Client: How does a nanobody grip a largely helical surface where aromatic rings sit among charged and polar side chains? My target is an HTH HARE-type domain-containing protein from Mycoplasmopsis, possibly just one domain of it.

The target sequence: MKESGGCMKTMLSIALEYISEKSKDGKNIKFNDIFKEIKANLNDKWVAEAENKNLDFKDLETNKKGELYRLLTVDSRFVHKGNNEWTIRNGFEINK

The starting nanobody: EVQLVESGGGLVQAGGSLRLSCVASGIGANFDFAAWYRQPPGNERDWVATIVLGEPFYADSVKGRFTVSRDNAKNTLYLQMNSLEPEDTATYYCWDILKEIWGQGTLVTVSS

Modelled complex:
């Protein structure tokens, strides 16, 4: 993994890292908190994307929330605990 | 404040069909980010279907039998349920994903 070599963080990689870290003590993580962390990492890219595509930033941000919800729903590493709270599947280990 | 009201539930024989509706009211009401869940008797609430910006997505147990759709002019979310089975018996709820608002539910009972 290239830490400083220009390797981009993705919505998926940020979500995996954040939820894995924050759920270590058995806590479930709110969707809005996950999105806030993703936005903190990607906001400058989203601002540039909105400008390049001539999009209202609020509309682009709403689309990114939709993308996050879809990713959490389709990727088996995430578990929905209800009321938009999420955790990481316990059997998700790298050597399996 | 947004409110969601489900309707269309009832008693139906196995193999039958029902269409559920969820009407949204209030400022900012829409179904751009919405889902259907169901709670079978004595069980937890289970995900059924999601619609995100017009793209539908389904739980495996309902794929091919259920269809989620919306009518923005009427602020209404629909769940068309076909080939119903007794295991589909549940209270069905609509859910606004981003506002985190549940409807009050509509009961569907599928008899064998």
């Amino acid at each position: 993994m290239k830490e400083s070599g220009g390797c981009m963080k993705t919505m998926l990689s940020i979500a995996l890292e954040y939820i894995s870290e924050k759920s270590k003590d058995g806590k479930n993580i709110k969707f809005n908190d996950i999105f806030k962390e993703i936005k903190a990492n990607l906001n400058d890219k989203w601002v540039a994307e909105a400008e390049n595509k001539n999009l209202d930033f609020k509309d682009l941000e709403t689309n990114k929330k939709g993308e996050l919800y879809r990713l959490l729903t389709v990727d088996s590493r995430f578990v929905h605990k209800g009321n938009n709270e999420w955790t990481i599947r316990n059997g998700f280990e790298i050597n399996k | 404040e947004v409110q969601l009201v489900e309707s269309g539930g009832g008693l139906v024989q196995a193999g039958g069909s029902l269409r559920l509706s969820c009407v949204a009211s209030g400022i900012g009401a829409n179904f751009d980010f919405a889902a259907w869940y169901r709670q079978p008797p004595g069980n937890e609430r289970d995900w059924v279907a999601t619609i995100v910006l017009g793209e539908p997505f389904y739980a495996d147990s309902v794929k091919g039998r259920f269809t989620v759709s919306r009518d923005n002019a009427k602020n209404t979310l629909y769940l068309q349920m076909n080939s119903l089975e007794p295991e589909d018996t549940a209270t069905y709820y609509c859910w606004d994903i981003l506002k985190e608002i549940w409807g009050q539910g509509t009961l569907v009972t599928v008899s064998s």

Consultant: It has to cover oily patches without burying polar groups that lack partners. The structures and binding effects here may be plausible, but all are computed, not measured. Numbering runs sequentially along each chain, not by an antibody scheme. Mutations are always in the binder, and each step builds on the template, the best design so far. The starting design has no reliable predicted pose.

Client: True or false: F33H, in CDR1, strengthens predicted binding.

Consultant: False; predicted binding gets weaker. Histidine is smaller and more polar than phenylalanine, but neither version docks convincingly, so no contact explains the drop.

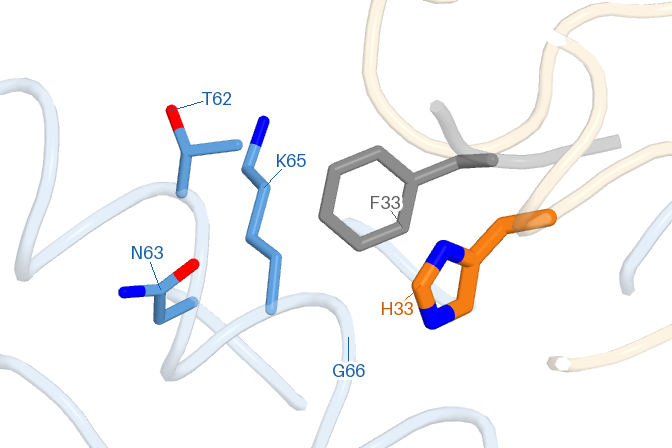
F33H near target T62, N63, K65 and G66, with the old side chain gray, the new one orange and target residues blue. These views use one predicted model apiece and draw its polar contacts as dashes; the text goes by what most predictions agree on, which may be fewer bonds.

Client: I'd welcome your opinion on whether F57I, in CDR2, pushes affinity up or down.

Consultant: Neither direction, the prediction suggests. Trading a ring for a branched hydrophobic chain leaves the pose unresolved, and the starting design remains the template.

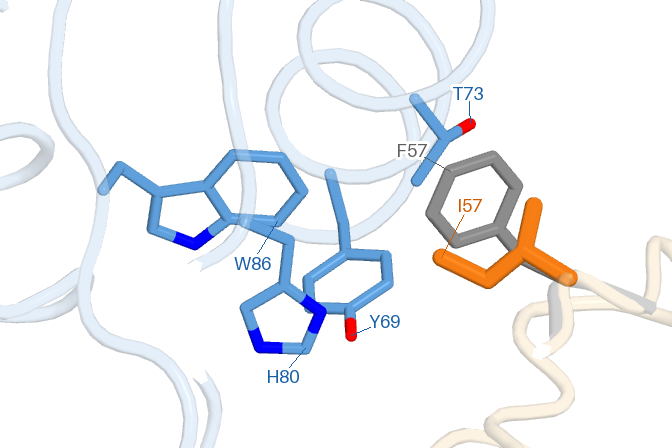
F57I with target Y69, T73, H80 and W86, the old binder laid onto the new pose.

Client: What is the expected binding outcome of L98F, in CDR3?

Consultant: Probably improved binding. A credible pose now appears, with F98 resting against target F31, K65 and G66. The ring plausibly suits a patch made of another ring, lysine's hydrocarbon stem and the backbone that glycine leaves exposed. This becomes the template.

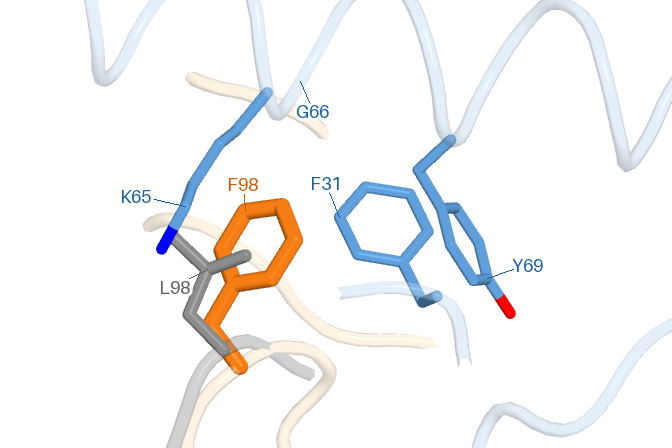
L98F beside target F31, K65, G66 and Y69.

Client: Can F33H with I97Y, in CDR3, out-bind the template?

Consultant: No, it is predicted to fall short. In the template, F33 lies against target T62 and G66, while I97 meets target Y69 and hydrogen-bonds through its backbone to target N84. The variant has no dependable pose. Added polarity at 33 or bulk at 97 could be responsible.

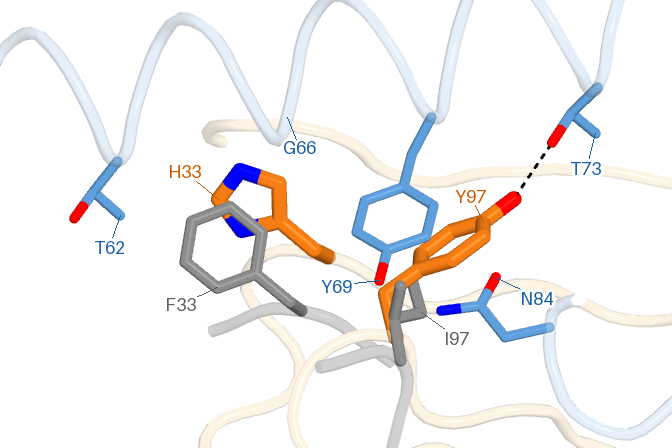
I97Y and F33H with target T62, G66, Y69, T73 and N84.

Client: Would you keep or drop L53Y, in CDR2?

Consultant: Drop it; predicted binding suffers badly. L53 only grazes target N63, yet with tyrosine the pose becomes uncertain. Such a light contact hardly explains the loss, though a rigid ring may not fit there.

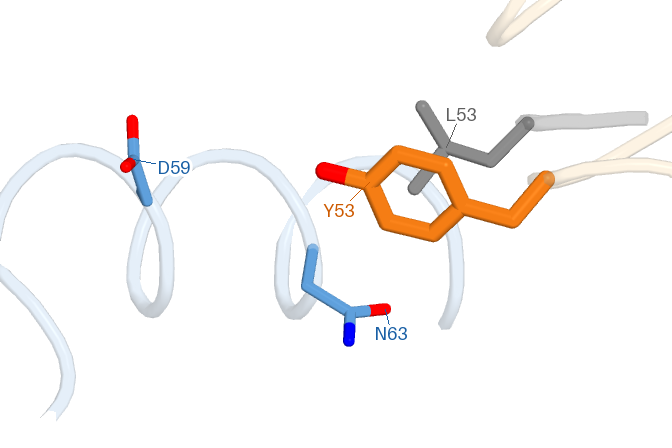
L53Y near target D59 and N63.

Client: True or false: F98Q strengthens predicted binding.

Consultant: False; it is predicted to get much weaker. F98 covers target F31, K65 and G66, whereas glutamine yields no trustworthy pose. A flexible polar amide is presumably a poor substitute for that nonpolar face.

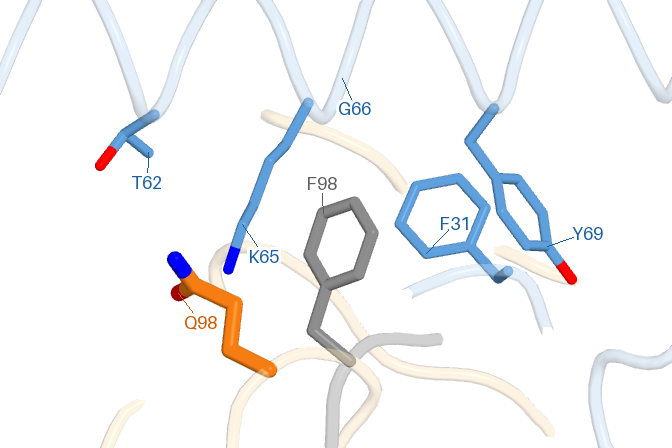
F98Q with target F31, T62, K65, G66 and Y69.

Client: Does F57K push affinity up or down?

Consultant: Down, in the model. F57 leans on target R70 and V74, and with lysine the docking is no longer convincing. A positive charge beside arginine is a likely difficulty.

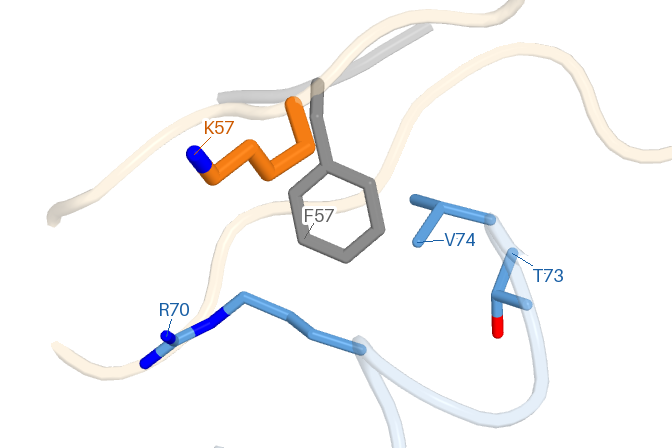
F57K near target R70, T73 and V74.

Client: What do you expect from L53F together with F98W?

Consultant: Probably greatly diminished binding. No reliable pose remains to replace the light touch of L53 on target N63 or the seat of F98 on target F31, K65 and G66. Both side chains grow, so crowding is plausible, but I can't say at which position.

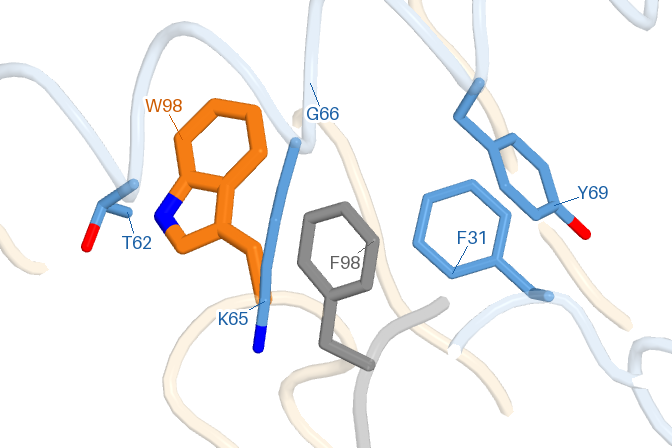
F98W with target F31, T62, K65, G66 and Y69.

Client: Can F57Y with F98L out-bind the template?

Consultant: No, the prediction has it falling short, without a settled pose. It adds a hydroxyl to the ring beside target R70 and V74 and removes the ring on target F31, K65 and G66. I suspect the return to leucine, given the earlier gain from L98F, but this pair doesn't isolate it.

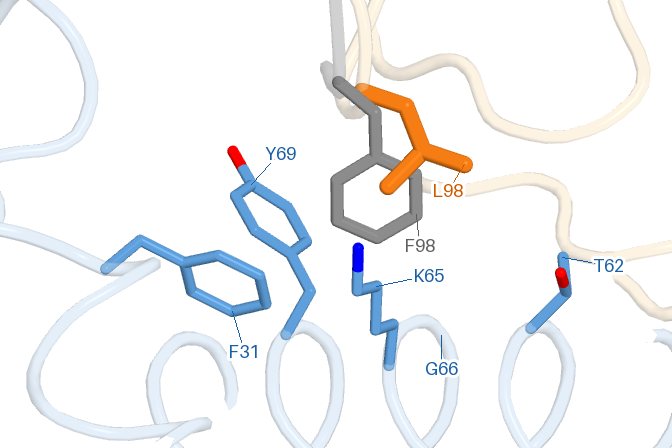
F98L with target F31, T62, K65, G66 and Y69.

Client: Keep or drop T50M, in CDR2?

Consultant: Keep it; predicted binding improves greatly. Threonine reaches only target Y69, while methionine spans target Y69, R70 and T73. Its long, flexible, nonpolar chain seems to fill space along the helix. Elsewhere, L53 settles against target N63 and W95 gains a hydrogen bond to target Y69, though F57 leaves target V74. The template now carries T50M and L98F.

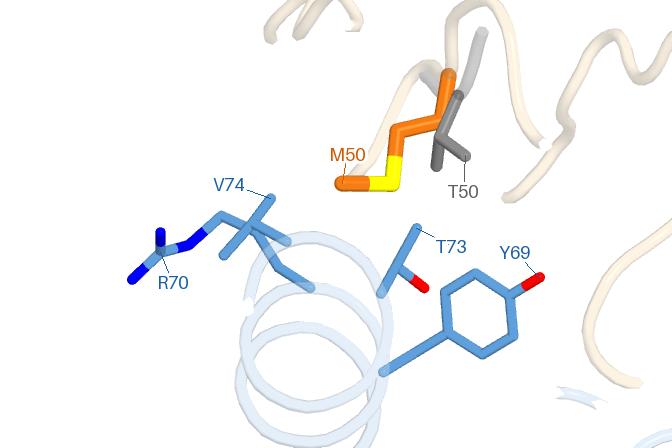
T50M beside target Y69, R70, T73 and V74.

Client: True or false: F33L with W95F, in CDR3, strengthens predicted binding.

Consultant: False; modelled binding weakens sharply and the pose becomes doubtful. F33 had covered target T62 and G66. W95 had lain against target H80, N83 and N84 while hydrogen-bonding to target Y69. Phenylalanine lacks tryptophan's ring NH, but both mutations also shrink side chains, so either could matter.

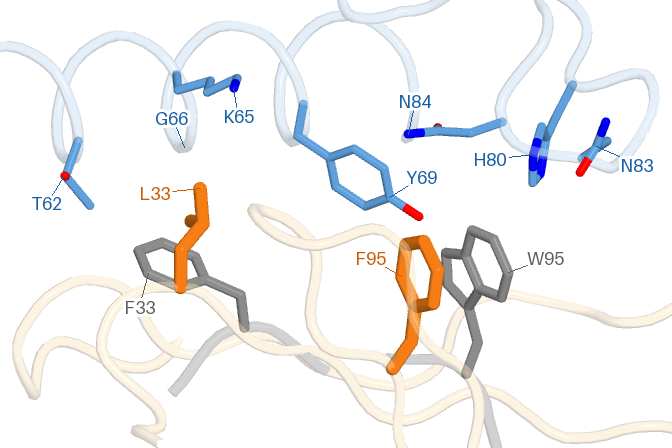
W95F and F33L with target T62, K65, G66, Y69, H80, N83 and N84.

Client: Your opinion on V52Y, in CDR2: affinity up or down?

Consultant: Far down, by prediction. Valine simply sits on target G66. Tyrosine touches target G66, E67 and R70 and hydrogen-bonds to the backbone of target N63 and E67, while binder Y37 gains contact with target H80. Those additions don't explain the loss. Perhaps fitting the ring costs more in strain and displaced water than the new bonds repay.

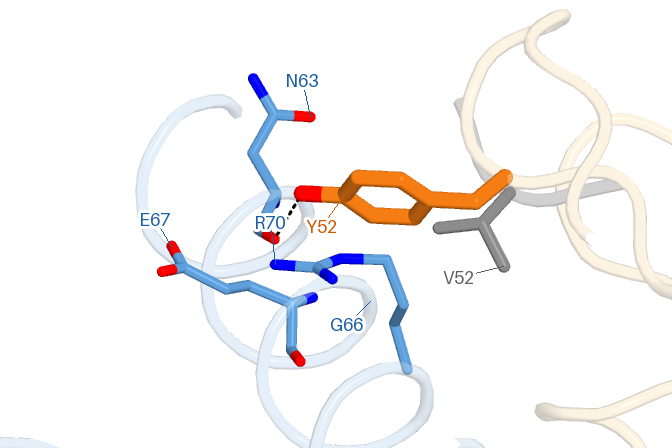
V52Y with target N63, G66, E67 and R70.

Client: What is the expected outcome of V52I with F57Y?

Consultant: Probably improved binding. The partners stay the same: target G66 for position 52 and target R70 for position 57. An extra carbon may fit more snugly over glycine, or tyrosine may suit arginine better, but neither mutation can take sole credit. Both join the template.

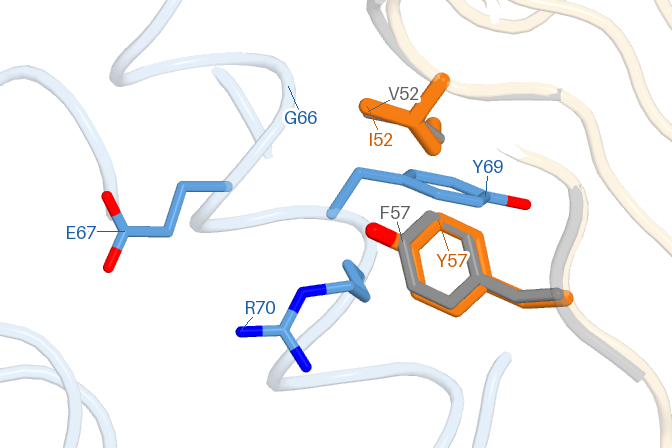
V52I and F57Y with target G66, E67, Y69 and R70.

Client: Can L53M out-bind the template?

Consultant: No, the prediction is about a tie. Methionine meets target N63 just as leucine does, suggesting that either nonaromatic, hydrophobic chain will serve. L53 stays.

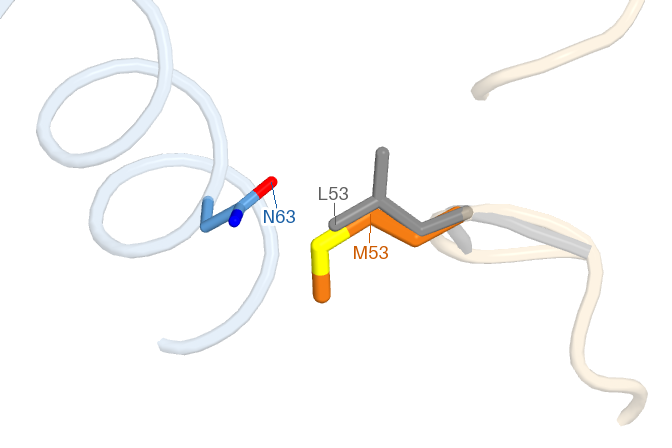
L53M beside target N63.

Client: Would you keep or drop F33V with F98L?

Consultant: Either way; predicted binding hardly shifts. V33 keeps target G66 but loses T62, and L98 keeps target K65 but loses F31 and G66. W95 leaves target H80, while I52 picks up target R70. The contacts don't readily explain a tie, though the interface may resettle around the smaller pair. The template stands.

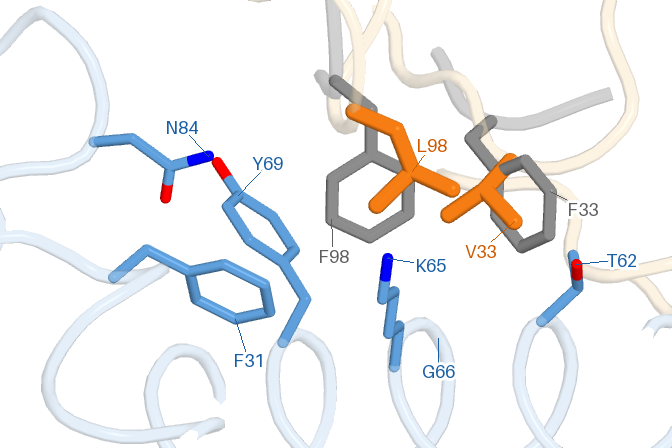
F98L and F33V with target F31, T62, K65, G66, Y69 and N84.

Client: True or false: F33V alone strengthens predicted binding.

Consultant: False; predicted binding gets weaker. Valine makes no lasting contact where phenylalanine covered target T62 and G66. F98 also slips off target F31, although E100 gains a hydrogen bond to target N84. Since V33 is tolerated alongside L98, positions 33 and 98 appear to depend on each other.

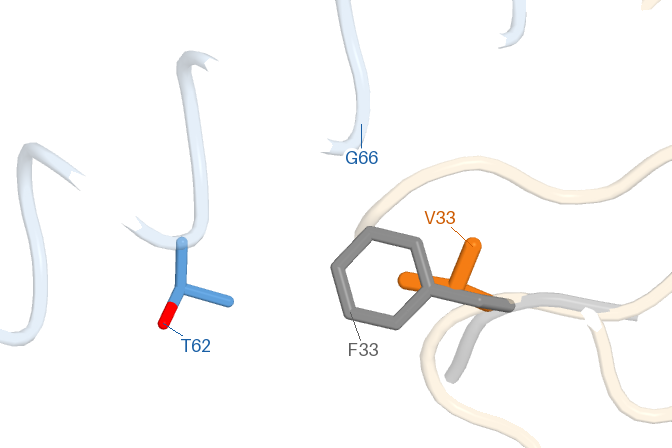
F33V near target T62 and G66.

Client: Does E100N, in CDR3, move affinity up or down?

Consultant: Steeply down, according to the model. E100 rests against target N84, and asparagine leaves no credible pose. The side chain loses both length and negative charge, but that modest contact doesn't reveal which matters.

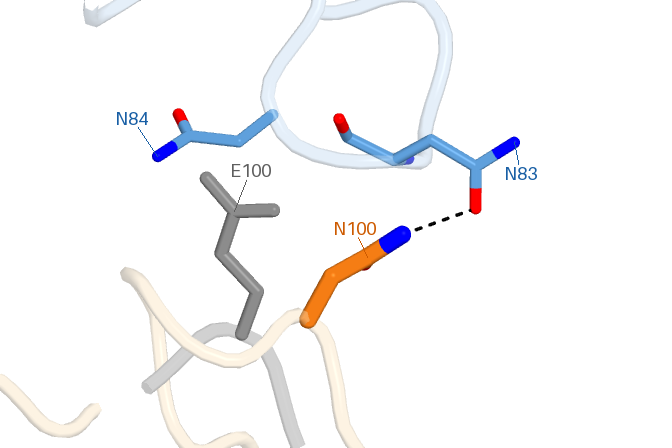
E100N near target N83 and N84.

Client: What is the expected outcome of Y57G?

Consultant: Probably unchanged binding. Glycine scarcely brushes target R70, where tyrosine lay against it. However, the backbones of binder E55 and P56 now hydrogen-bond to that arginine, and I52 reaches it too, while F98 loses target G66. The more flexible loop seems to compensate for the missing ring. Y57 stays in the template.

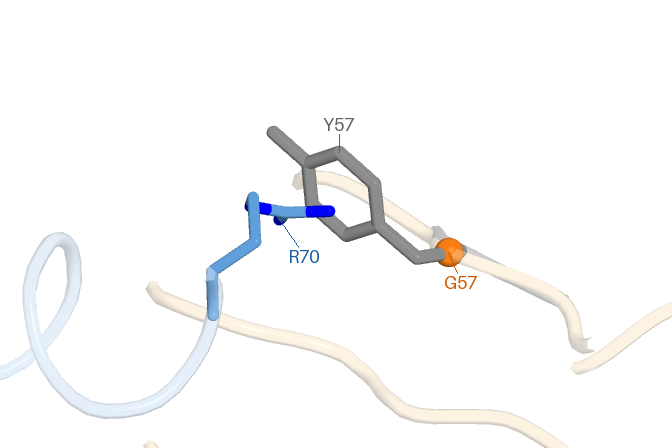
Y57G beside target R70.

Client: Can F98Y out-bind the template?

Consultant: No, it is predicted to fall far short. Tyrosine keeps target K65, touches target T62 and hydrogen-bonds to its backbone, but gives up target F31 and G66. E100 also gains a hydrogen bond to target N84. The hydroxyl apparently draws the ring off its nonpolar seat, at a cost these bonds don't cover.

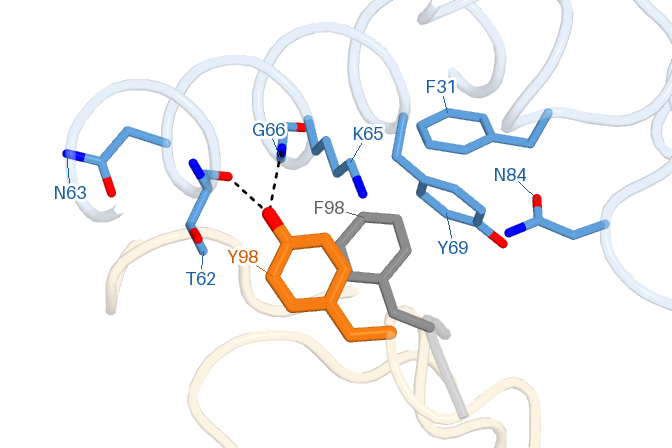
F98Y with target F31, T62, N63, K65, G66, Y69 and N84.

Client: Which design comes out best overall?

Consultant: The one carrying T50M, V52I, F57Y and L98F. It has a confidently modelled interface and is predicted to bind far better than the start.

Its sequence: EVQLVESGGGLVQAGGSLRLSCVASGIGANFDFAAWYRQPPGNERDWVAMIILGEPYYADSVKGRFTVSRDNAKNTLYLQMNSLEPEDTATYYCWDIFKEIWGQGTLVTVSS

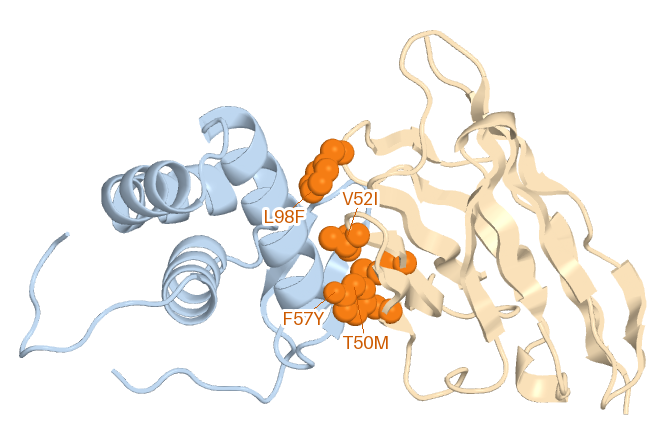
The final complex, target pale blue and binder pale orange, with side chains that differ from the start as orange spheres.

Client: So what does this target want from a binder?

Consultant: The predictions favor nonpolar coverage of its helical face. That means a long, flexible methionine at binder position 50 across target Y69, R70 and T73, and phenylalanines at 33 and 98 around target G66, although valine and leucine together do about as well there. They favor a compact branched chain at 52, and leucine or methionine at 53. Position 57, facing target R70, accepts tyrosine, or glycine with nearby backbone bonds standing in.

CDR3 also covers the target's loop at N84 with W95, I97 and E100, the first two never changed on their own. The framework contributes too, though it goes untested: Y37 hydrogen-bonds to target Y69 and H80, W47 lies on target T73 and V74, and W102 hydrogen-bonds to target N83.

The predictions argue against tyrosine at 52 or 53, glutamine or tyrosine at 98, lysine at 57, asparagine at 100, and histidine or a lone valine substitution at 33. On this surface they favor a close nonpolar fit over extra hydrogen bonds from an added tyrosine.